Fitting a nanobody to a charged helical face of a sigma-70 domain

The site posed a problem of mixed chemistry. Its helices carried small and hydrophobic side chains among long lysines and arginines, while an adjoining loop placed acidic and basic groups side by side. A binder had to cover the nonpolar surface without stranding those charges away from water. The target was an RNA polymerase sigma-70 region 2 domain-containing protein from a Verrucomicrobiota bacterium. All structures and binding effects here came from computation, not experiment.

Target sequence: MDNHEQFTRRWTEAQPIVAGYINAVVADFQEAEDLLQNVAVILLRKFPEYDAQRPFVAWAIGIAKREVLMARRHHARNFLCYPTIAMDNKNVIDNRGHR

Starting nanobody: EVQLVESGGGLVQPGGSLRLSCAASGFTFSDYAMAWFRQAPGKEREFVAESQFGDIRFYGASVVGRFTMSRDDSKNTVYLQMNSLRAEDTAVYYCAALDILGPGDKFEYWGQGTLVTVSS

This is the structural model for those sequences.
């Protein structure tokens, strides 16, 4: 019934993974924290349109990637960085060892 | 015109392996999330795997550890390596694409599907 309760549960599970991604690709700690908060706001606003057949964390990472790229236009400091570890909330796949 | 074409489906015995391909045309591949979904007769569509740029991949719980998704941006192609196949993996497998930088959050392009049958 309550979309905010459903959002909070899913975000609580996804946030560490999203934060891990942002911190891996954004060097400035305060910028990374601001981006994480912006991502949460965007996800909350868009949650009624979220496709439940897609993993929430995949959607959330997609939004985070968009926000990082937008921030790069304004700062010109953040270069391409690969995440050290990429994970989903159902299992862990480390794609650095994937040739 | 945007097209996604799956291939590589077929009949395979339990425990076997199969590699699916999805060739994309009509868009710039690098900014898209590419995904595999599957649908068995009489069941809802099920998420299988998703690949996003930056070496990030997601898997459904029923396939993790057995399936591996990869992408080749130079060929505009994604692959699904399916190992240790089981009867419950029998389904039509669909490739789908979503522009991560675009305004929508739903997969907007879908292929016609390729049938995988796992049977002794």
């Amino acid at each position: 019934m309550d979309n905010h309760e459903q959002f909070t549960r899913r975000w609580t599970e996804a946030q560490p993974i999203v934060a891990g991604y942002i911190n891996a690709v954004v060097a400035d700690f305060q910028e990374a924290e601001d981006l994480l908060q912006n991502v949460a706001v965007i996800l909350l606003r868009k949650f009624p349109e979220y496709d439940a057949q897609r993993p929430f964390v995949a959607w959330a990472i997609g939004i985070a990637k968009r926000e990082v790229l937008m921030a790069r236009r304004h700062h010109a400091r953040n270069f391409l960085c690969y995440p050290t570890i990429a994970m989903d909330n159902k299992n862990v796949i480390d794609n650095r060892g994937h040739r | 015109e945007v097209q996604l074409v799956e291939s590589g489906g077929g009949l395979v015995q339990p425990g076997g392996s199969l590699r699916l391909s999805c060739a994309a045309s009509g868009f710039t591949f690098s900014d898209y999330a590419m995904a595999w979904f599957r649908q068995a007769p009489g069941k809802e569509r099920e998420f299988v795997a998703e690949s996003q740029f930056g070496d990030i991949r997601f898997y459904g719980a029923s396939v993790v550890g057995r399936f591996t998704m990869s992408r080749d941006d130079s060929k505009n192609t994604v692959y699904l390596q399916m190992n240790s196949l089981r009867a419950e993996d029998t389904a039509v497998y669909y490739c789908a694409a979503l522009d991560i930088l675009g305004p929508g959050d739903k997969f907007e392009y879908w292929g016609q599907g390729t049938l995988v049958t796992v049977s002794s």

Numbering runs sequentially along each chain, with no antibody scheme. At the start, the nanobody's CDR2 lay against target Val57, Ala58, Ile61 and Lys65, its CDR3 reached Lys46, Trp59 and Arg66, and its framework met the loop from Asp51 to Pro55. Each round mutated the parent, meaning the best design so far, and was judged against it.

Round 1 introduced Pro103Leu and Asp105Ser in CDR3, and predicted affinity rose. Pro103 had offered a backbone hydrogen bond to target Lys46; leucine packed against Ile42, Lys46 and Arg66, and its backbone bonded to Trp59. Ser105 gave up aspartate's salt bridge with Lys46 but hydrogen-bonded to the target backbone at Glu49 and Asp51. A small hydroxyl plausibly suited that acidic loop, though the mutations share the credit. This became the parent.

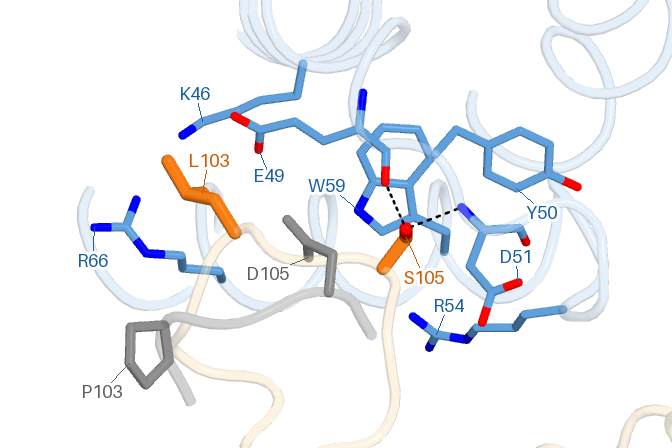
Asp105Ser and Pro103Leu near target Lys46, Asp51, Trp59 and Arg66, with old side chains gray, new ones orange and target residues blue. Here and below, any dashes link polar atoms that lie close in one sampled model; the description keeps to bonds found in a majority of the models.

In round 2, Arg57Tyr with Phe58Met in CDR2 was computed to be unfavorable. Tyr57 made a backbone hydrogen bond to target Asp94, where arginine had no lasting partner. Met58 kept Ala58 and Ile61 but exchanged Val57 for Ile93, and binder Phe53 lost its bond to Lys65. A flexible chain may have covered this patch less well than a ring. The parent stayed.

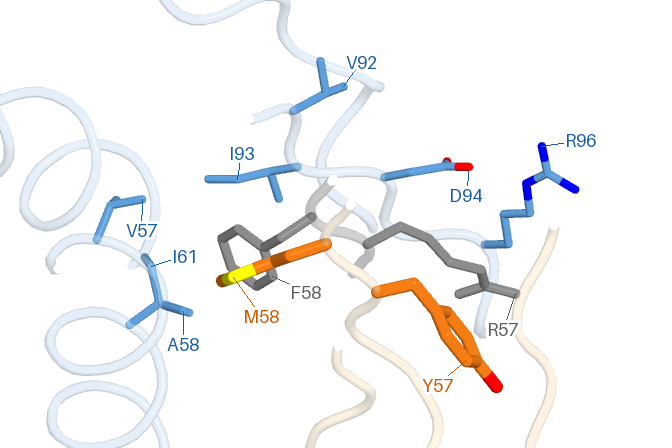
Phe58Met and Arg57Tyr beside target Val57, Ala58, Ile61 and Asp94.

Round 3 paired Gly54Glu in CDR2 with Phe107Asp in CDR3, and predicted affinity fell sharply. Phe107 had lain against target Arg54, whereas neither new carboxylate found a steady partner, and the binder shifted. Losing the ring against arginine was one likely cost, and losing glycine's backbone freedom another. Both were dropped.

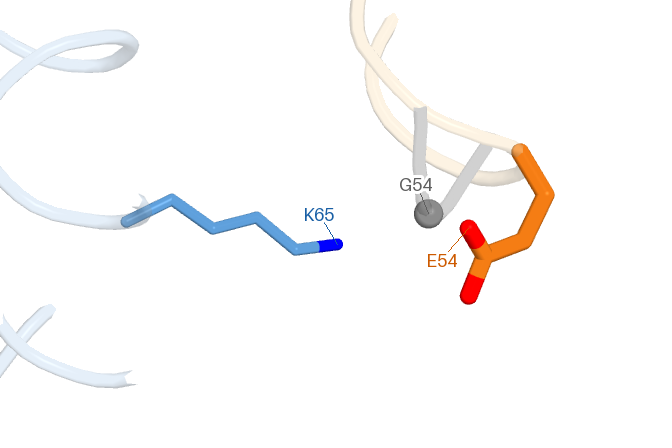
Gly54Glu near target Lys65, with the old binder superimposed on the new pose.

Leu98Phe and Leu103Ile, both in CDR3, were computed in round 4 to be strongly unfavorable. Leu98 had only grazed target Arg54, while Leu103 had fitted among Ile42, Lys46 and Arg66. The mutant could not be placed reliably, so crowding by the ring or by isoleucine's branch remained conjecture, and the parent was kept.

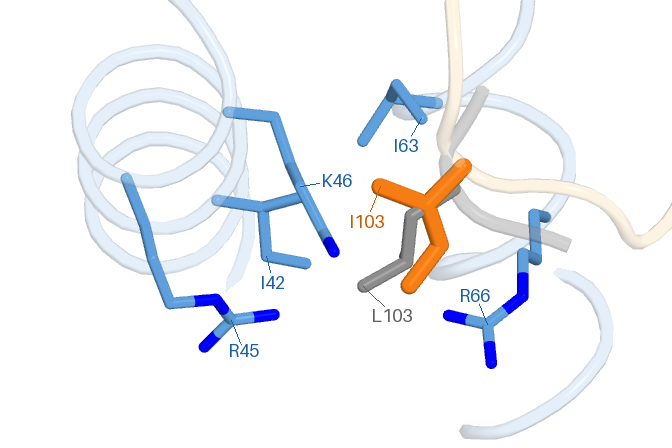
Leu103Ile among target Ile42, Lys46, Ile63 and Arg66.

Round 5 combined Phe58Ile and Tyr59Lys in CDR2 with Ser105Asp, and predicted affinity fell steeply. Again no dependable binding mode emerged. The mutations removed the ring on target Val57, Ala58 and Ile61, replaced a tyrosine that brushed Asn91, and restored negative charge beside Glu49 and Asp51. Their effects could not be separated, and none was retained.

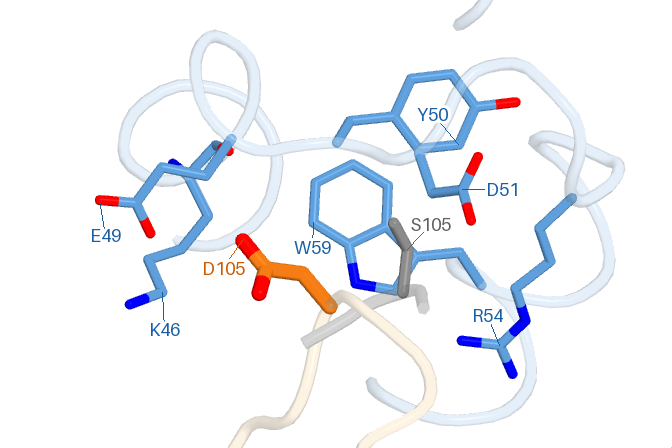
Ser105Asp beside target Glu49, Tyr50, Asp51 and Trp59.

With Gln52Leu in CDR2 and Gly102Ser in CDR3, round 6 raised predicted affinity. Gln52 had hydrogen-bonded to target Lys65 and the Ala58 backbone; leucine instead rested on Ala58, Ile61 and Gly62. The binder shifted, bringing its Phe53 onto Tyr21 and Ile61, while Ser102 merely skimmed Ile63. Better burial of the nonpolar helix face seemed the likelier cause, although it was not isolated. The pair was carried forward.

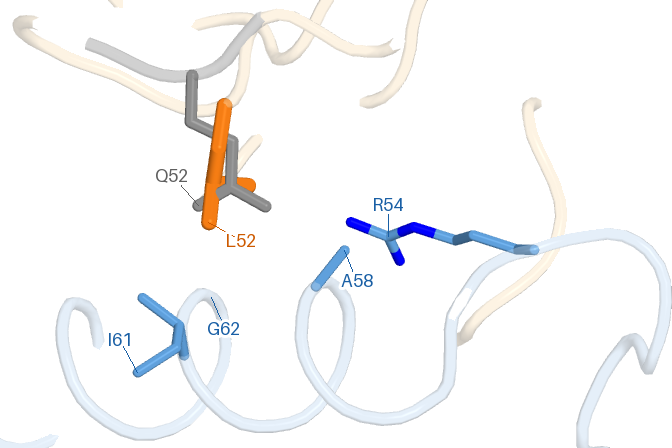
Gln52Leu against target Ala58, Ile61 and Gly62, with the old binder overlaid on the new pose.

Round 7 tested Gly104Ser alone in CDR3, and it was computed to be favorable. Glycine's backbone hydrogen bond to target Trp59 gave way to only glancing contact with Arg54 and Trp59, so the contacts did not explain the gain. Serine may have restrained the loop. It joined the parent.

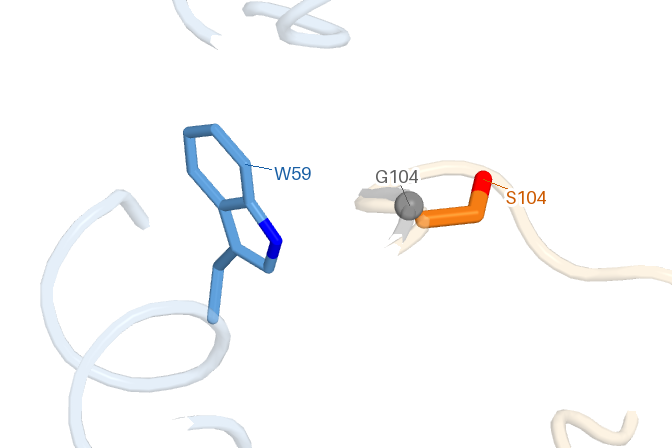
Gly104Ser next to target Trp59.

In round 8, Ile100Leu in CDR3 left predicted affinity essentially unchanged. Isoleucine had leaned on target Lys65, whereas leucine sat loosely near Gly62, Lys65 and Arg66, and binder Leu101 lost its packing on Arg66. Those contacts apparently contributed little here. Ile100 stayed.

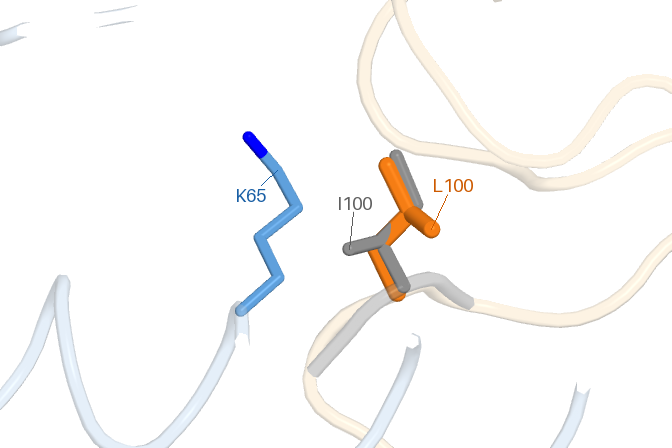
Ile100Leu near target Lys65, with the old binder fitted onto the new pose.

Asp55Ser in CDR2 and Leu101Met in CDR3, in round 9, were computed to be about neutral. Ser55 bonded to the backbone of target Met87, where aspartate had no stable contact. Met101 preserved leucine's interactions with Arg66 and also reached Met70. The added contacts brought no net benefit, and the parent stood.

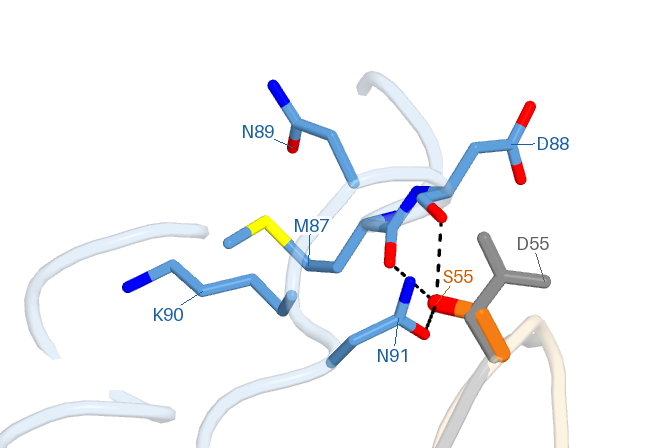
Asp55Ser beside target Met87 to Asn91, with the old binder superimposed on the new pose.

Round 10 changed CDR3 by Leu98Val, Asp99Leu and Leu101Thr, and predicted affinity rose. Thr101 packed against target Lys65 as well as Arg66, giving up leucine's backbone bond to the latter. Val98 still only grazed Arg54, and position 99 held no steady contact before or after. With contacts also lost elsewhere, the gain may have come from loop shape or from removing an unpaired charge. All three entered the parent.

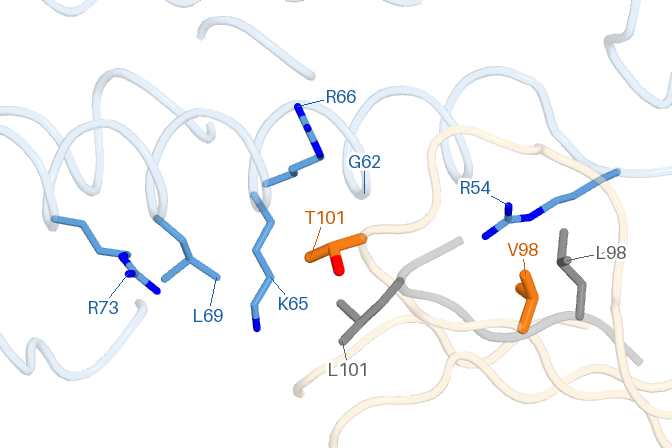
Leu101Thr and Leu98Val near target Arg54, Lys65 and Arg66.

Predicted affinity fell in round 11, which brought Leu52Ala, Phe58Tyr and Ser104Asn. Alanine no longer reached target Ala58 and Ile61, and Tyr58 kept Val57 and Ala58 but lost Pro55. Asn104 remained as peripheral as serine. Thinner coverage of the nonpolar patch was a reasonable explanation, and the set was discarded.

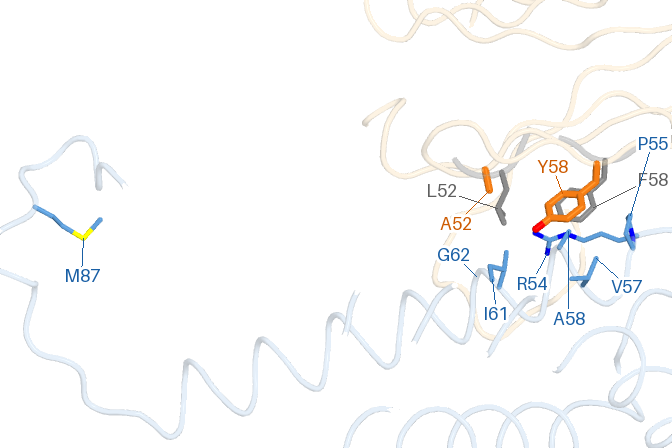
Phe58Tyr and Leu52Ala over target Pro55, Val57, Ala58 and Ile61.

The single mutation of round 12, Thr101Asp, was computed to be unfavorable. Threonine had touched both target Lys65 and Arg66; aspartate kept only Arg66 and formed no salt bridge. It probably paid to shed water without gaining an ion pair, despite its basic neighbors. Thr101 remained.

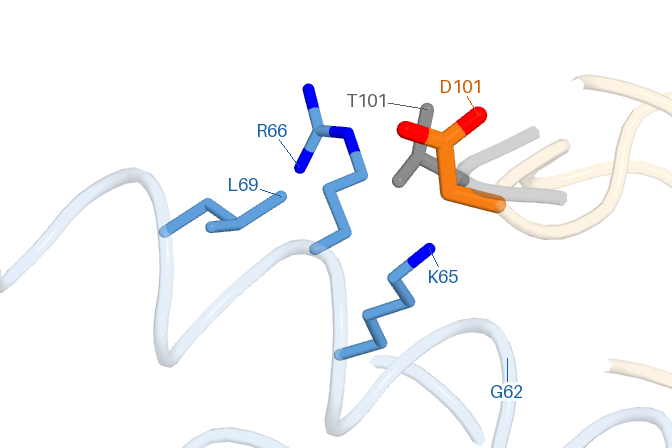
Thr101Asp beside target Gly62, Lys65, Arg66 and Leu69.

Round 13 made Phe58Ala and Tyr59Asn, and predicted affinity fell by a wide margin. Alanine lost the ring's packing on target Pro55, Val57 and Ala58, the binder moved, and its Thr101 left Lys65. Position 59 had no steady target contact in either form, which pointed toward Phe58, although Tyr59 may have supported the nanobody's fold. The parent was unchanged.

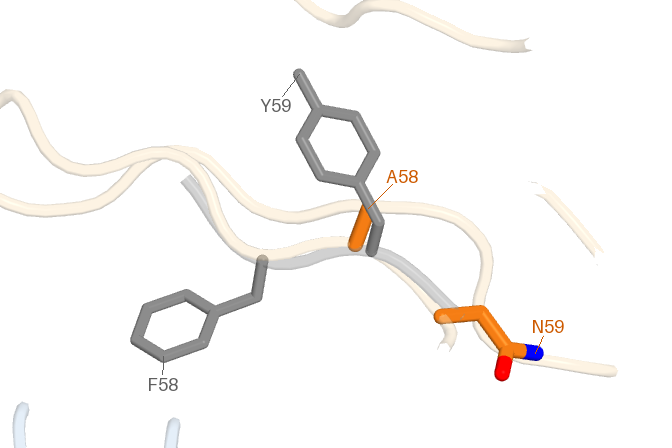
Phe58Ala and Tyr59Asn, with the old binder overlaid on the new pose and no target residue near enough to draw.

In round 14, Asp55Tyr together with Phe58Leu lowered predicted affinity. Position 55 traded a slight touch on target Met87 for one on Asp94. Leu58 held Pro55 and Ala58 but missed Val57, suggesting that hydrophobicity alone could not replace the ring's breadth. Neither was kept.

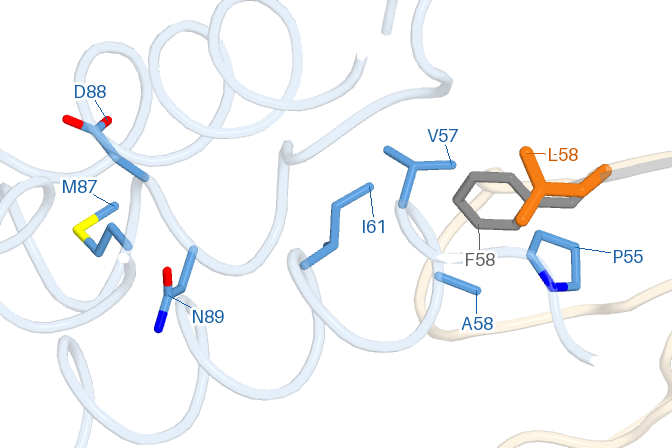
Phe58Leu against target Pro55, Val57, Ala58 and Ile61.

Round 15 joined Glu50Met in CDR2 to Thr101Asp and Ser105Pro, a set computed to be highly unfavorable. Met50 packed on target Pro55 and Ala58 but forfeited the salt bridge to Arg54. Pro105 stayed on Tyr50 and Trp59 and gained a backbone bond to Arg54, but had no hydroxyl for Asp51. Asp101 again lost Lys65, and the binder shifted. Lost polar pairings probably compounded the known cost of Asp101, and the parent was retained.

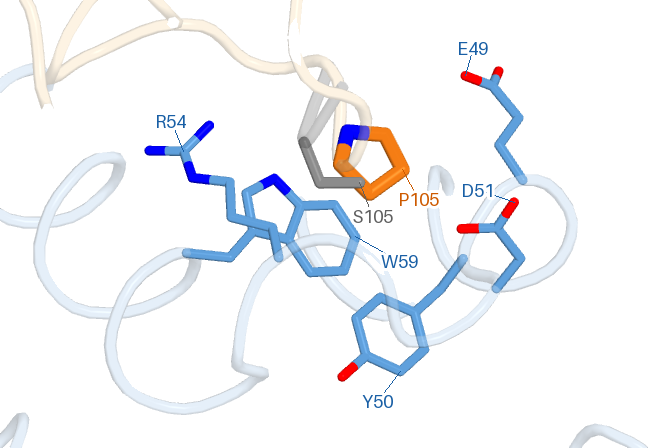
Ser105Pro beside target Glu49, Tyr50, Asp51, Arg54 and Trp59.

Leu52Ile, Leu103Phe and Lys106Arg made up round 16, and predicted affinity fell. Ile52 preserved the contacts with target Ala58 and Ile61, and Arg106 in CDR3 lay on Asp51 as lysine had. Phe103 added Ile42 and Ile63 to leucine's partners, while binder Thr101 lost Lys65. The larger ring may have displaced the loop, but the contacts left the cause unclear. The set was dropped.

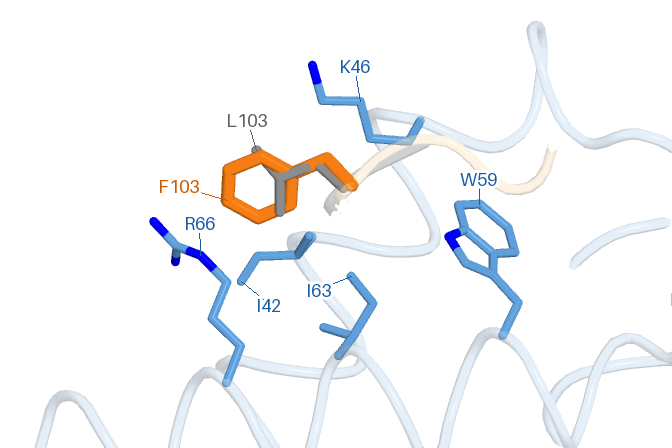
Leu103Phe among target Ile42, Lys46, Trp59, Ile63 and Arg66.

Round 17 tried Ile56Leu in CDR2, and predicted affinity held about level. Leucine settled on target Ile61, which isoleucine had only brushed along with Met87. Binder Ser105 gained a backbone bond to Arg54 while framework Arg45 lost one to Gln53, perhaps an even exchange. Ile56 was kept.

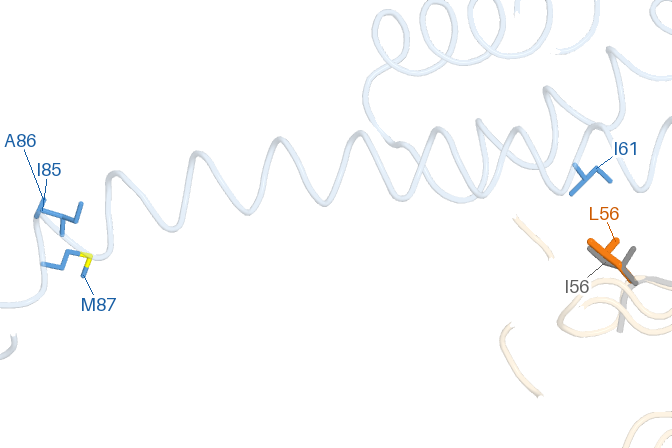
Ile56Leu near target Ile61 and Met87.

In round 18, Leu103Asp with Ser105Tyr was computed to be markedly unfavorable. Asp103 formed salt bridges with target Lys46 and Arg66, against which leucine had simply packed. Tyr105 spread over Tyr50, Asp51, Arg54 and Trp59 but lost serine's bond to the Asp51 backbone, and binder Lys106 and Arg45 lost their holds on that loop. Desolvating the carboxylate, accommodating the ring, or both presumably outweighed the ion pairs. The parent stayed.

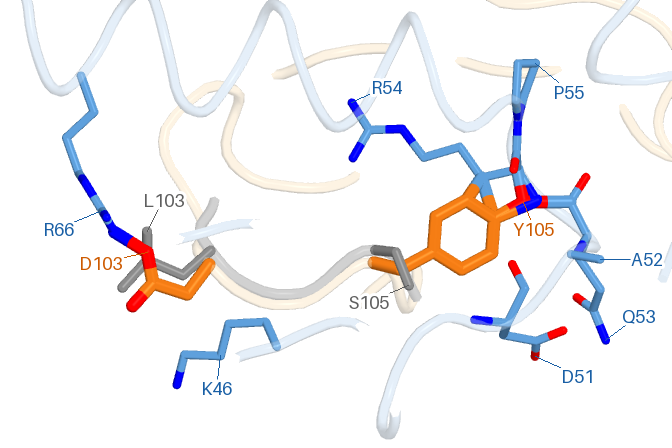
Ser105Tyr and Leu103Asp near target Lys46, Asp51, Arg54 and Arg66.

The best design overall was the one from round 10, with a confidently modeled interface and far higher predicted affinity than the start. It carried Gln52Leu, Leu98Val, Asp99Leu, Leu101Thr, Gly102Ser, Pro103Leu, Gly104Ser and Asp105Ser.

Final nanobody: EVQLVESGGGLVQPGGSLRLSCAASGFTFSDYAMAWFRQAPGKEREFVAESLFGDIRFYGASVVGRFTMSRDDSKNTVYLQMNSLRAEDTAVYYCAAVLITSLSSKFEYWGQGTLVTVSS

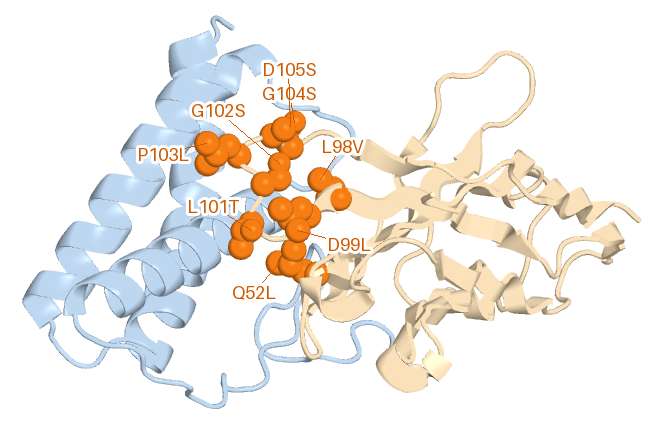
The whole final complex, with the target pale blue, the binder pale orange and side chains that differ from the start as orange spheres.

The predictions favor a binder that covers this target's nonpolar surface with closely sized side chains. In CDR2, that means Leu52 on target Ala58 and Ile61, Phe53 on Tyr21, Ile61 and Lys65, and Phe58 across Pro55, Val57 and Ala58. In CDR3, they favor neutral residues against the basic side chains, with Leu103 on Lys46 and Arg66 and Thr101 on Lys65 and Arg66, together with serine at 104 and a small hydroxyl at 105 for the Asp51 backbone. Target Arg54 is served by the binder's Glu50 salt bridge and Phe107 ring, while Lys106 and framework Phe37, Arg45 and Phe47 hold the surrounding loop. Binder positions 56 and 100 accept either leucine or isoleucine.

The predictions disfavor replacing Phe58 or Leu103, shrinking Leu52, and putting aspartate at 101, 103, 105 or 107, though among these only position 101 was tested alone. On this surface, a nearby positive charge is not reason enough to add an acid, and more contacts need not mean higher predicted affinity.